# Binder notebook: multi-ubiquitin domain-containing protein

Target, the multi-ubiquitin domain-containing protein from Alphaproteobacteria (possibly one domain of it): MGEGLHVFVNRRRFDGAHGILPRMTGESLAALLGVPADNAVVEIATEAGDWREIGMSDIVDLQTGMQVLVTRQFVMGGRGDREAAR

Starting binder, a 93-residue minibinder and the first template: EPIRFKTQREARDFIRELLRKNEKLLPDAKIRVKKDGKPVTITAPPNTFVVLWSEDGTDIYVAPASDTDTEYEVDLEAADTTYDVYRFPAASQ

Modelled complex:
């Protein structure tokens, strides 16, 4: 259904077919792009145009059209558990 | 005026801000990464942060800056995708 709940994650449209639910944790949002919770930063755009960081256990009430960003934490080159070049 | 950074973190934060603003910066190069897991070799001129940014936006790798030409071997997180490559001069200390 094209009119169902959908959000944008890193500029891409995600809906129920991708696993979007009305209430999701930061961890579950990060998983949409395959980013593990221990290396994820999740942010949601506010109505004021600012961005709010969401904890991995925080629950977000999603509404259609919300924008979400998922990135890996910076760890000397931005690569979670892999060793950086010397 | 060229964009300069003091640290890898500043460069990473700049890229994240581009993502927030839904903006794009013309990359210096693109690297196609295959799903075979082999490391990618990148080179950096002196006093330069080389940044690799994945197509899905999630992986932002910033090589350390050095005062010499440097070669880095990196295992990138995203596979079967393209990374945009940027080079930003380092700010002097």
């Amino acid at each position: 259904m094209g009119e169902g709940l959908h959000v944008f994650v890193n500029r891409r449209r995600f809906d129920g077919a991708h696993g979007i639910l009305p209430r999701m944790t930061g961890e579950s949002l990060a998983a949409l792009l395959g980013v593990p919770a221990d290396n994820a930063v999740v942010e949601i755009a506010t109505e004021a145009g600012d961005w709010r960081e969401i904890g991995m256990s925080d629950i977000v009430d999603l509404q259609t059209g919300m924008q979400v960003l998922v990135t890996r934490q910076f760890v000397m080159g931005g690569r979670g558990d892999r060793e950086a070049a010397r | 005026e060229p964009i300069r950074f003091k640290t890898q973190r500043e460069a990473r934060d700049f890229i994240r801000e581009l993502l927030r603003k839904n903006e794009k910066l013309l990359p210096d190069a693109k690297i196609r990464v295959k799903k075979d897991g082999k490391p990618v070799t990148i080179t950096a001129p002196p006093n330069t942060f080389v940044v690799l940014w994945s197509e899905d936006g999630t992986d932002i790798y910033v090589a350390p800056a050095s005062d010499t030409d440097t070669e880095y071997e990196v295992d990138l997180e995203a596979a079967d995708t393209t990374y945009d490559v940027y080079r930003f001069p380092a700010a002097s200390q």

Structures and outcomes alike are computed: each outcome is a predicted change in binding, and none was measured.

## Trial 1

Two swaps were made in the starting binder: L to P at position 18, in helix 1, and T to G at position 58, in a loop. Their consequence for complex formation with the target was a large predicted loss, so the template stayed as it was. In the template, the backbone of L18 hydrogen-bonded to the target's R11. T58 packed against the target's L33 and V35 and hydrogen-bonded with R72, partly backbone to backbone. The variant could not be placed reliably on the target, so its new contacts are unknown. Proline cannot donate a backbone hydrogen bond and tends to break helices, which may have contributed, but the swaps were not separated.

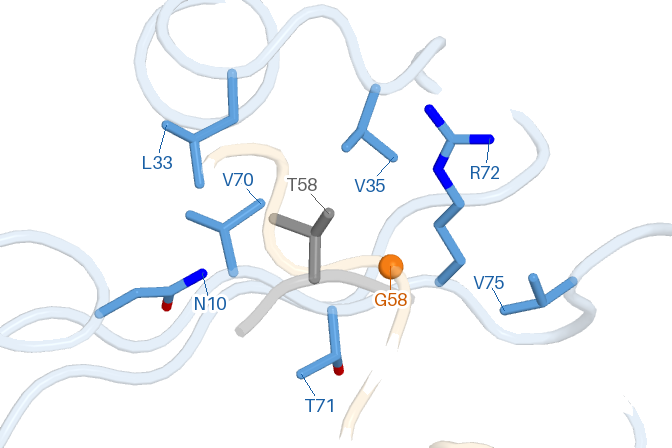
T to G at position 58, with the old side chain in gray, the new one in orange and the target's residues, among them L33, V35 and R72, in blue. These views use one predicted model apiece and draw its polar contacts as dashes; the description keeps to bonds found in a majority of the models.

## Trial 2

The next swaps were R to I at position 20, in helix 1, and K to N at position 24, in the loop that follows. All told, the double variant was predicted to bind the target more weakly, and the template was kept. R20 had formed a salt bridge with the target's E43 and lain against W51 and L69, while K24 only grazed R11. No trustworthy placement came out for the variant. Isoleucine can still offer a greasy surface but has no charge to pair with E43, a likely part of the loss.

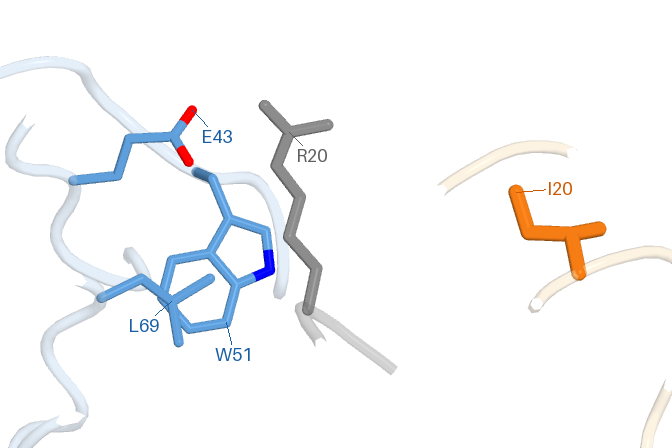
R to I at position 20, the variant laid onto the earlier design's pose, with the target's E43, W51 and L69.

## Trial 3

Here the swaps were N to G at position 22, in the loop after helix 1, and T to V at position 48, in strand 3. Together they raised predicted binding, and the double variant became the template. N22 had packed on the target's R11 and hydrogen-bonded to it; G22 made only slight contact there. Position 48 had no steady contact before or after. The binder also shifted: Q8 now packed on M76 and V62 on F74, and the backbone of R20 hydrogen-bonded to R11, while L18 and L19 gave up their contacts with R11. Glycine's lack of a side chain may have allowed this closer rearrangement, though the share owed to each swap is unknown.

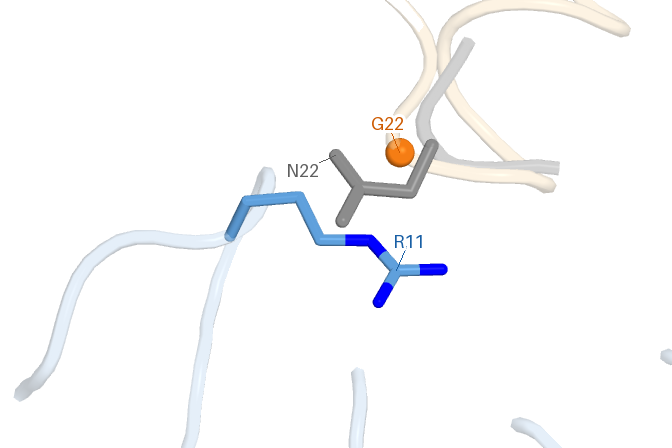
N to G at position 22, beside the target's R11.

## Trial 4

R to Q at position 20 was paired with V to I at position 62, in strand 4. The consequence for complex formation was a large predicted loss, and the template did not change. R20 still held its salt bridge with the target's E43 and its packing on W51 and L69, with its backbone now bonded to R11. V62 packed on F74. The variant's position on the target was too uncertain to read. Glutamine is polar but uncharged, so it could not have replaced the salt bridge; the effect of isoleucine at position 62 remains open.

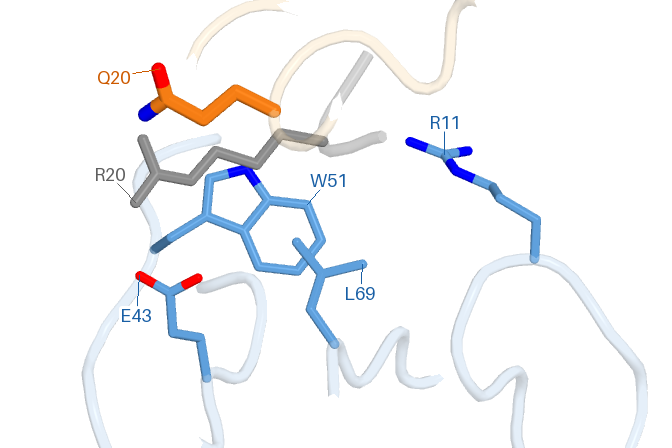
R to Q at position 20, the variant laid onto the earlier design's pose, with the target's R11, E43, W51 and L69.

## Trial 5

Both swaps lay in helix 1: Q to N at position 8 and L to K at position 19. All told, the variant was predicted to bind the target far more weakly, so the template was retained. Q8 had packed on the target's M76, and L19 on N10 and L69. The model gave no dependable arrangement for the replacements. Lysine puts a charge where leucine had met the greasy L69, a plausible source of trouble, although the shorter side chain at position 8 may have mattered too.

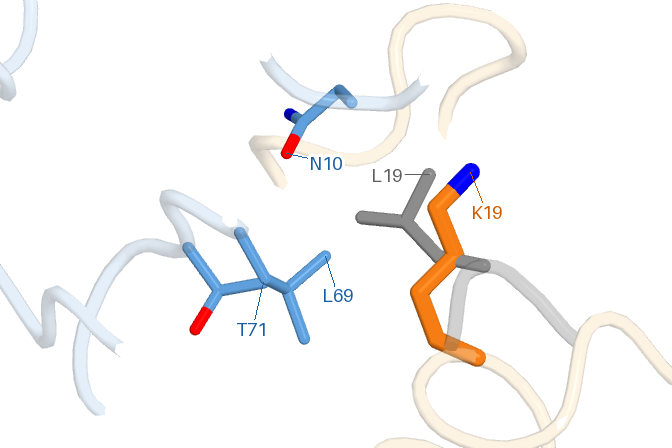
L to K at position 19, with the target's N10, L69 and T71.

## Trial 6

R to W at position 12, in helix 1, was tried with I to F at position 60, in strand 4. Here the two swaps lowered predicted binding, and the template stood. The side chain of R12 had hydrogen-bonded to the backbone of the target's R72 and packed on F74. W12 packed on Q73 instead, and F60 gained packing on T71, where I60 had only brushed F74. As the pose shifted, Q8 lost M76 and V62 lost F74. Tryptophan's bulk may have fitted poorly beside F74, but the pair leaves that unproven.

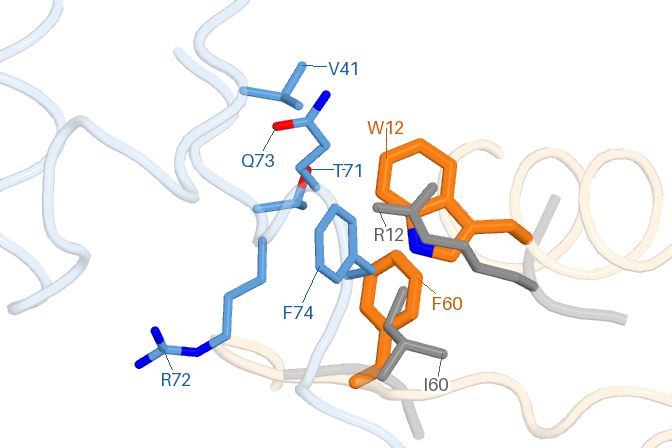
R to W at position 12 and I to F at position 60, with the target's T71, R72, Q73 and F74 among the residues drawn.

## Trial 7

A single swap, G to A at position 22, tested the loop after helix 1. Its consequence for complex formation was a large predicted loss, and the template remained in place. G22 had touched the target's R11 only lightly, and the alanine variant had no reliable pose to compare. Alanine adds just one methyl group, so the shifted pose may have had little spare room here. The asparagine of the starting binder had sat in a different pose.

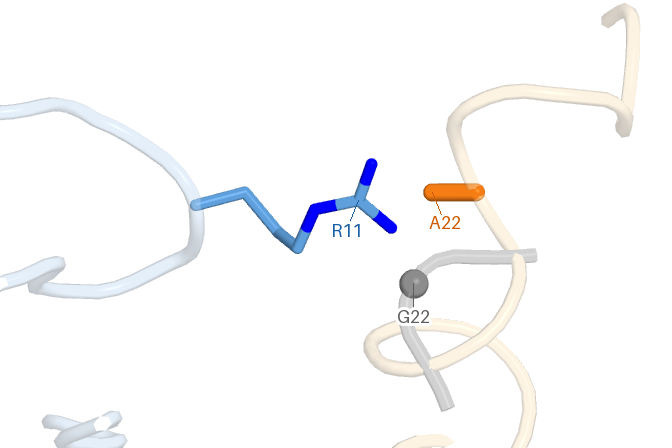
G to A at position 22, with the target's R11.

## Trial 8

L to E at position 19, in helix 1, was made alone. All told, this variant was predicted to bind the target far more weakly, and the template was left unchanged. L19 had packed on the target's N10 and L69; for E19 no firm contacts could be assigned. A negative charge probably suits the greasy L69 poorly. With lysine having also done badly at this position, though in a pair, charge of either sign looked unfavorable.

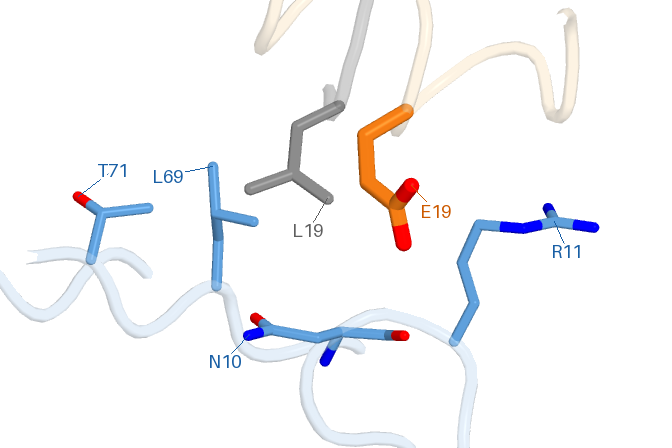
L to E at position 19, with the target's N10, R11, L69 and T71.

## Trial 9

R to F at position 12, in helix 1, was the only swap. Here it raised predicted binding, and the variant became the new template. F12 kept the packing on the target's F74 but gave up the hydrogen bond that R12 had made to the backbone of R72. The pose shifted, bringing R9 onto F74 and Y61 onto G78, while V62 left F74. Phenylalanine offers an aromatic surface to another aromatic ring, which may have outweighed the lost hydrogen bond.

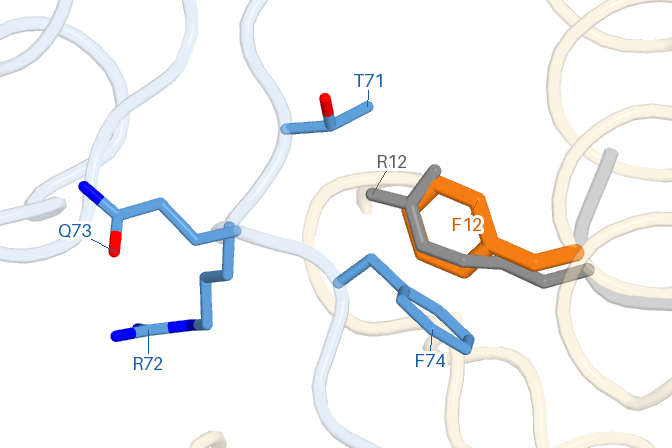
R to F at position 12, with the target's T71, R72, Q73 and F74.

## Trial 10

R to S at position 20 was combined with D to W at position 75, in a loop. The consequence for complex formation was a large predicted loss; the template held. R20 had supplied the salt bridge with the target's E43, packing on W51 and L69, and a backbone hydrogen bond to R11. D75 had merely skimmed R79. No settled pose emerged for the pair. Serine is short and uncharged, so it could offer neither the salt bridge nor much packing, though tryptophan's part is unknown.

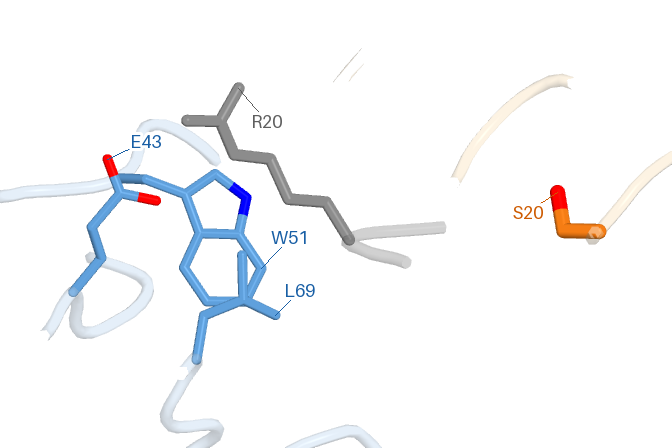
R to S at position 20, the variant laid onto the earlier design's pose, with the target's E43, W51 and L69.

## Trial 11

Two loop swaps came together: T to A at position 58 and E to P at position 77. All told, the variant was predicted to bind the target more strongly, and it became the template. A58 kept the backbone-to-backbone hydrogen bond with the target's R72 but dropped the packing on L33 and V35. P77 still packed on R72, without the salt bridge E77 had formed with R79. Y61 also lost its packing on G78. The listed contacts mostly shrank, so they do not explain the gain, nor can it be assigned to either swap.

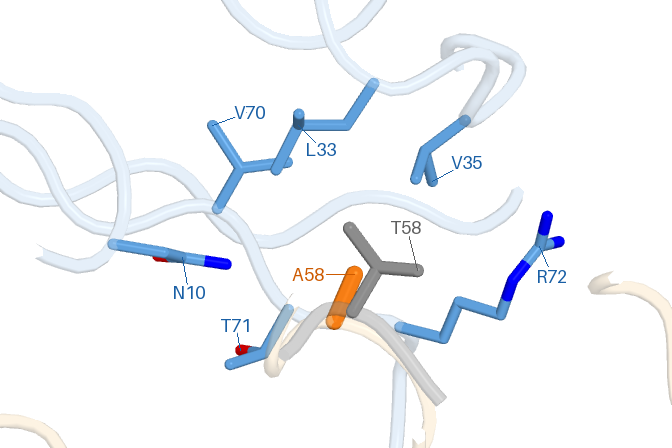
T to A at position 58, with the target's L33, V35 and R72 among the residues drawn.

## Trial 12

P to S at position 64, in a loop, was tried with T to W at position 70, in strand 5. Here the pair lowered predicted binding, and the template was kept. P64 had packed on the target's G77 and G78, whereas S64 made only faint contact with G78 and R79. W70 packed on R79 and G80, where T70 had no steady partner, and the pose shifted. Serine is smaller and more polar than proline and may have covered the glycines less well; the new tryptophan contacts did not make up the difference.

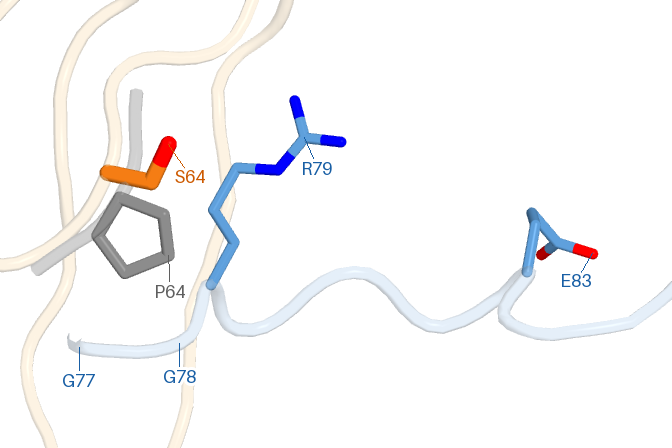
P to S at position 64, with the target's G77, G78, R79 and E83.

## Trial 13

L to V at position 19 was joined by A to Q at position 58. The consequence for complex formation was a large predicted loss, leaving the template as before. V19 still packed on the target's L69 but no longer on N10. Q58 added packing on L33 and kept its backbone pairing with R72. In the shifted pose, R16 gained a salt bridge with E43, I60 a backbone pairing with R72, and Y61 packing on F74. Against that, Q8 lost F74 and its hydrogen bond to the backbone of G77, and R9 lost F74. Valine's smaller side chain may fill this spot less well than leucine, but the swaps were not tested apart.

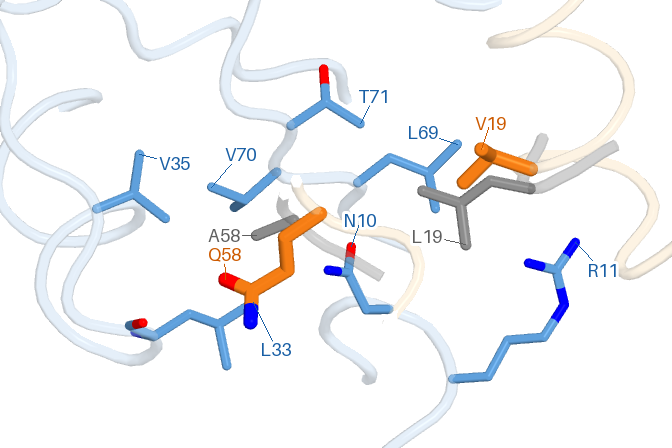
L to V at position 19 and A to Q at position 58, with the target's N10, L33 and L69 among the residues drawn.

## Trial 14

F to R at position 12, a return to the starting residue, accompanied A to G at position 58. All told, the variant was predicted to bind the target far more weakly, and the template survived. F12 had packed on the target's Q73 and F74; R12 instead hydrogen-bonded to the backbone of Q73. G58 exchanged its backbone pairing with R72 for a backbone hydrogen bond to N10. R16, D59 and Y61 found new contacts with T71, R72 and V75, but Q8 and R9 both came away from F74, and Q8 also lost G77. Losing the aromatic surface at position 12 probably hurt, with glycine's share unresolved.

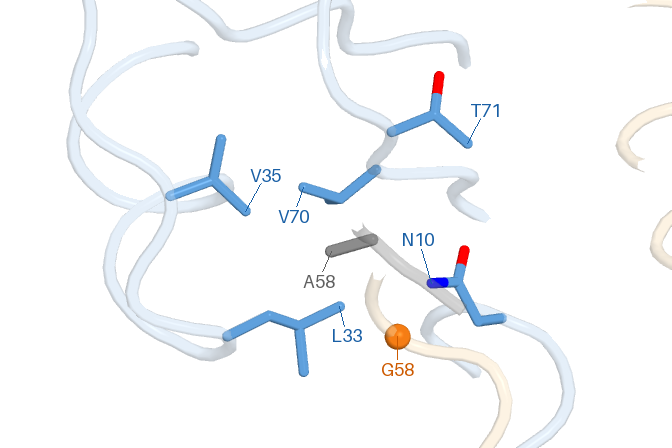
A to G at position 58, with the target's N10, L33, V35, V70 and T71.

## Trial 15

D to W at position 69, in a loop, was made alone. Here the swap kept predicted binding about steady, and the template was not replaced. D69 had no steady contact with the target, and W69 only glanced against E83. Elsewhere, Y72 gained packing on G80. This position probably lies too far out for even a large aromatic side chain to matter much.

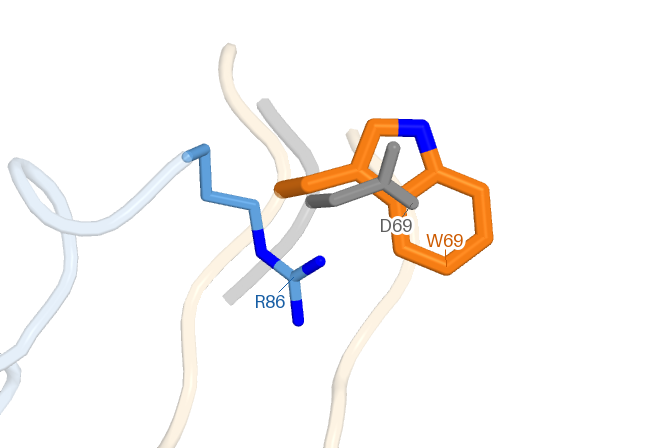
D to W at position 69, with the target's R86.

## Trial 16

Y to M at position 61, in strand 4, was paired with D to E at position 75. The consequence for complex formation was, by prediction, no real difference, so the template stayed. The side chain of Y61 had hydrogen-bonded to the backbone of the target's R79 and packed on that residue. M61 kept only the packing. D75's light touch on R79 vanished with glutamate. Methionine's long, greasy side chain may have preserved enough of the packing to offset the lost hydrogen bond.

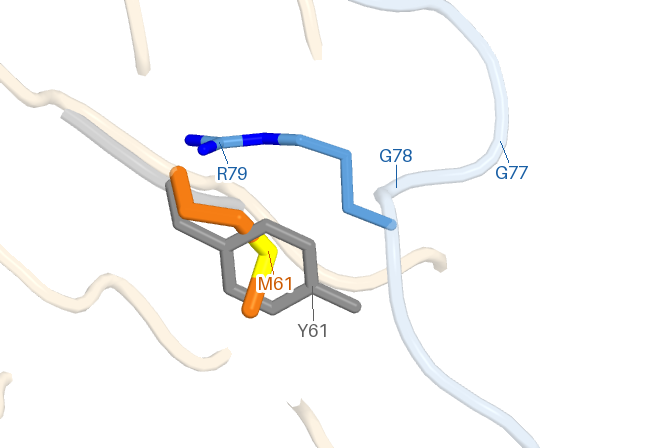
Y to M at position 61, with the target's G77, G78 and R79.

## Trial 17

A to Y at position 63, in a loop, was the sole swap. All told, the variant was predicted to bind the target far more weakly, and the template carried on. A63 had no steady contact, while Y63 packed on the target's G77 and G78. The pose shifted: R16 gained a salt bridge with E43, but P64 lost its packing on G77 and Q8 its hydrogen bond to the backbone of G77. The bulky tyrosine probably displaced neighbors that had already been using this glycine stretch.

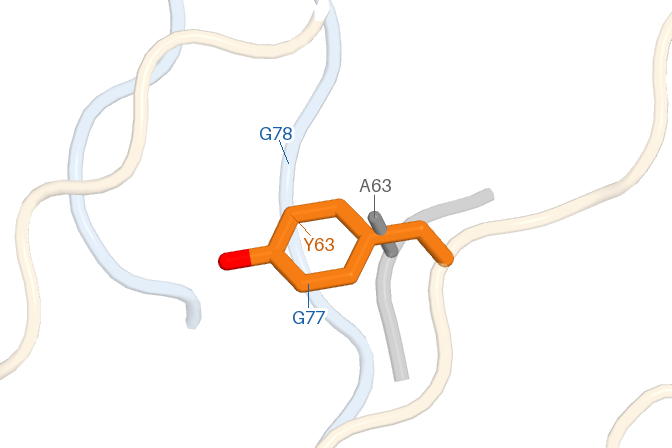
A to Y at position 63, with the target's G77 and G78.

## Trial 18

T to S at position 41, in strand 2, went with V to K at position 74, in strand 5. Here the pair sharply lowered predicted binding, and the template was unchanged. Position 41 had no steady contact with either residue. V74 had packed on the target's R79, and K74 held nothing steadily; the binder settled in a different pose altogether. Lysine and arginine are both positively charged, so repulsion near R79 is a likely contributor.

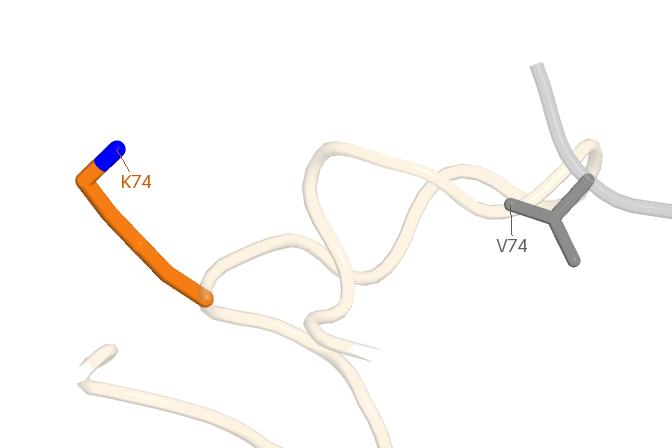
V to K at position 74, the old binder laid onto the new pose, with no target residue close enough to be drawn.

## Trial 19

Y to F at position 61 was combined with E to M at position 73, in strand 5. The consequence for complex formation was again little predicted difference, and the template was kept. F61 lost the hydrogen bond to the backbone of the target's R79 and the packing there, making only light contact with G77 and D81. E73's backbone pairing with G80 gave way to M73 packing on R82. That new packing may have balanced the losses, though the pair cannot show it.

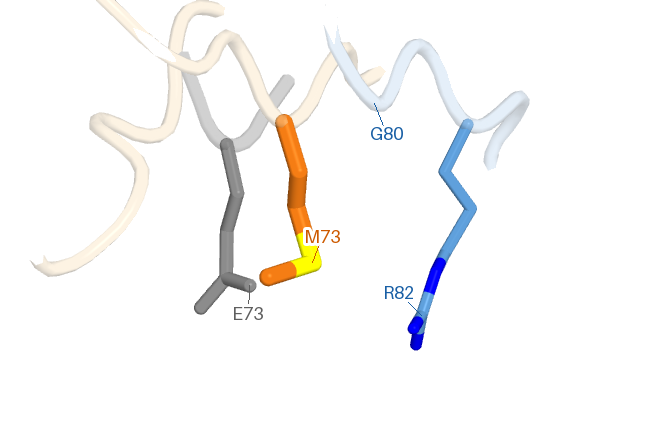
E to M at position 73, with the target's G80 and R82.

## Final design

The best design overall was the trial 11 variant, carrying F12, G22, V48, A58 and P77. It was predicted to bind far more strongly than the starting binder.

Final binder: EPIRFKTQREAFDFIRELLRKGEKLLPDAKIRVKKDGKPVTITAPPNVFVVLWSEDGADIYVAPASDTDTEYEVDLPAADTTYDVYRFPAASQ

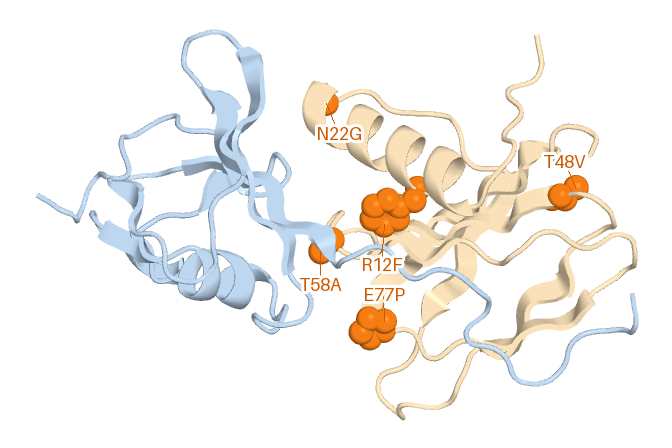
The whole final complex, with the target in pale blue, the binder in pale orange and the side chains that differ from the start as orange spheres.

## What this target wants from a binder

The predictions favor a helix 1 that meets the target with three different kinds of side chain. Position 20 wants arginine, which pairs with the target's E43 and covers W51 and L69; isoleucine, glutamine and serine all fared worse, though always alongside another swap. Position 19 wants leucine against N10 and L69. Glutamate failed there alone, and lysine and valine failed in pairs. Position 12 favors phenylalanine, facing F74: it beat arginine in a single swap, while tryptophan did poorly in a pair.

In the loop after that helix, glycine is favored at position 22, and even alanine was costly. At position 58, alanine sat in the best design while glycine and glutamine appeared only in losing pairs, so that preference is tentative.

Around the target's G77, G78 and R79, the predictions favor compact, greasy contacts: proline at position 64 and valine at 74, both judged only from pairs. Avoid tyrosine at position 63, and be wary of added positive charge near R79. Positions 61 and 69 look more forgiving and leave room for variation.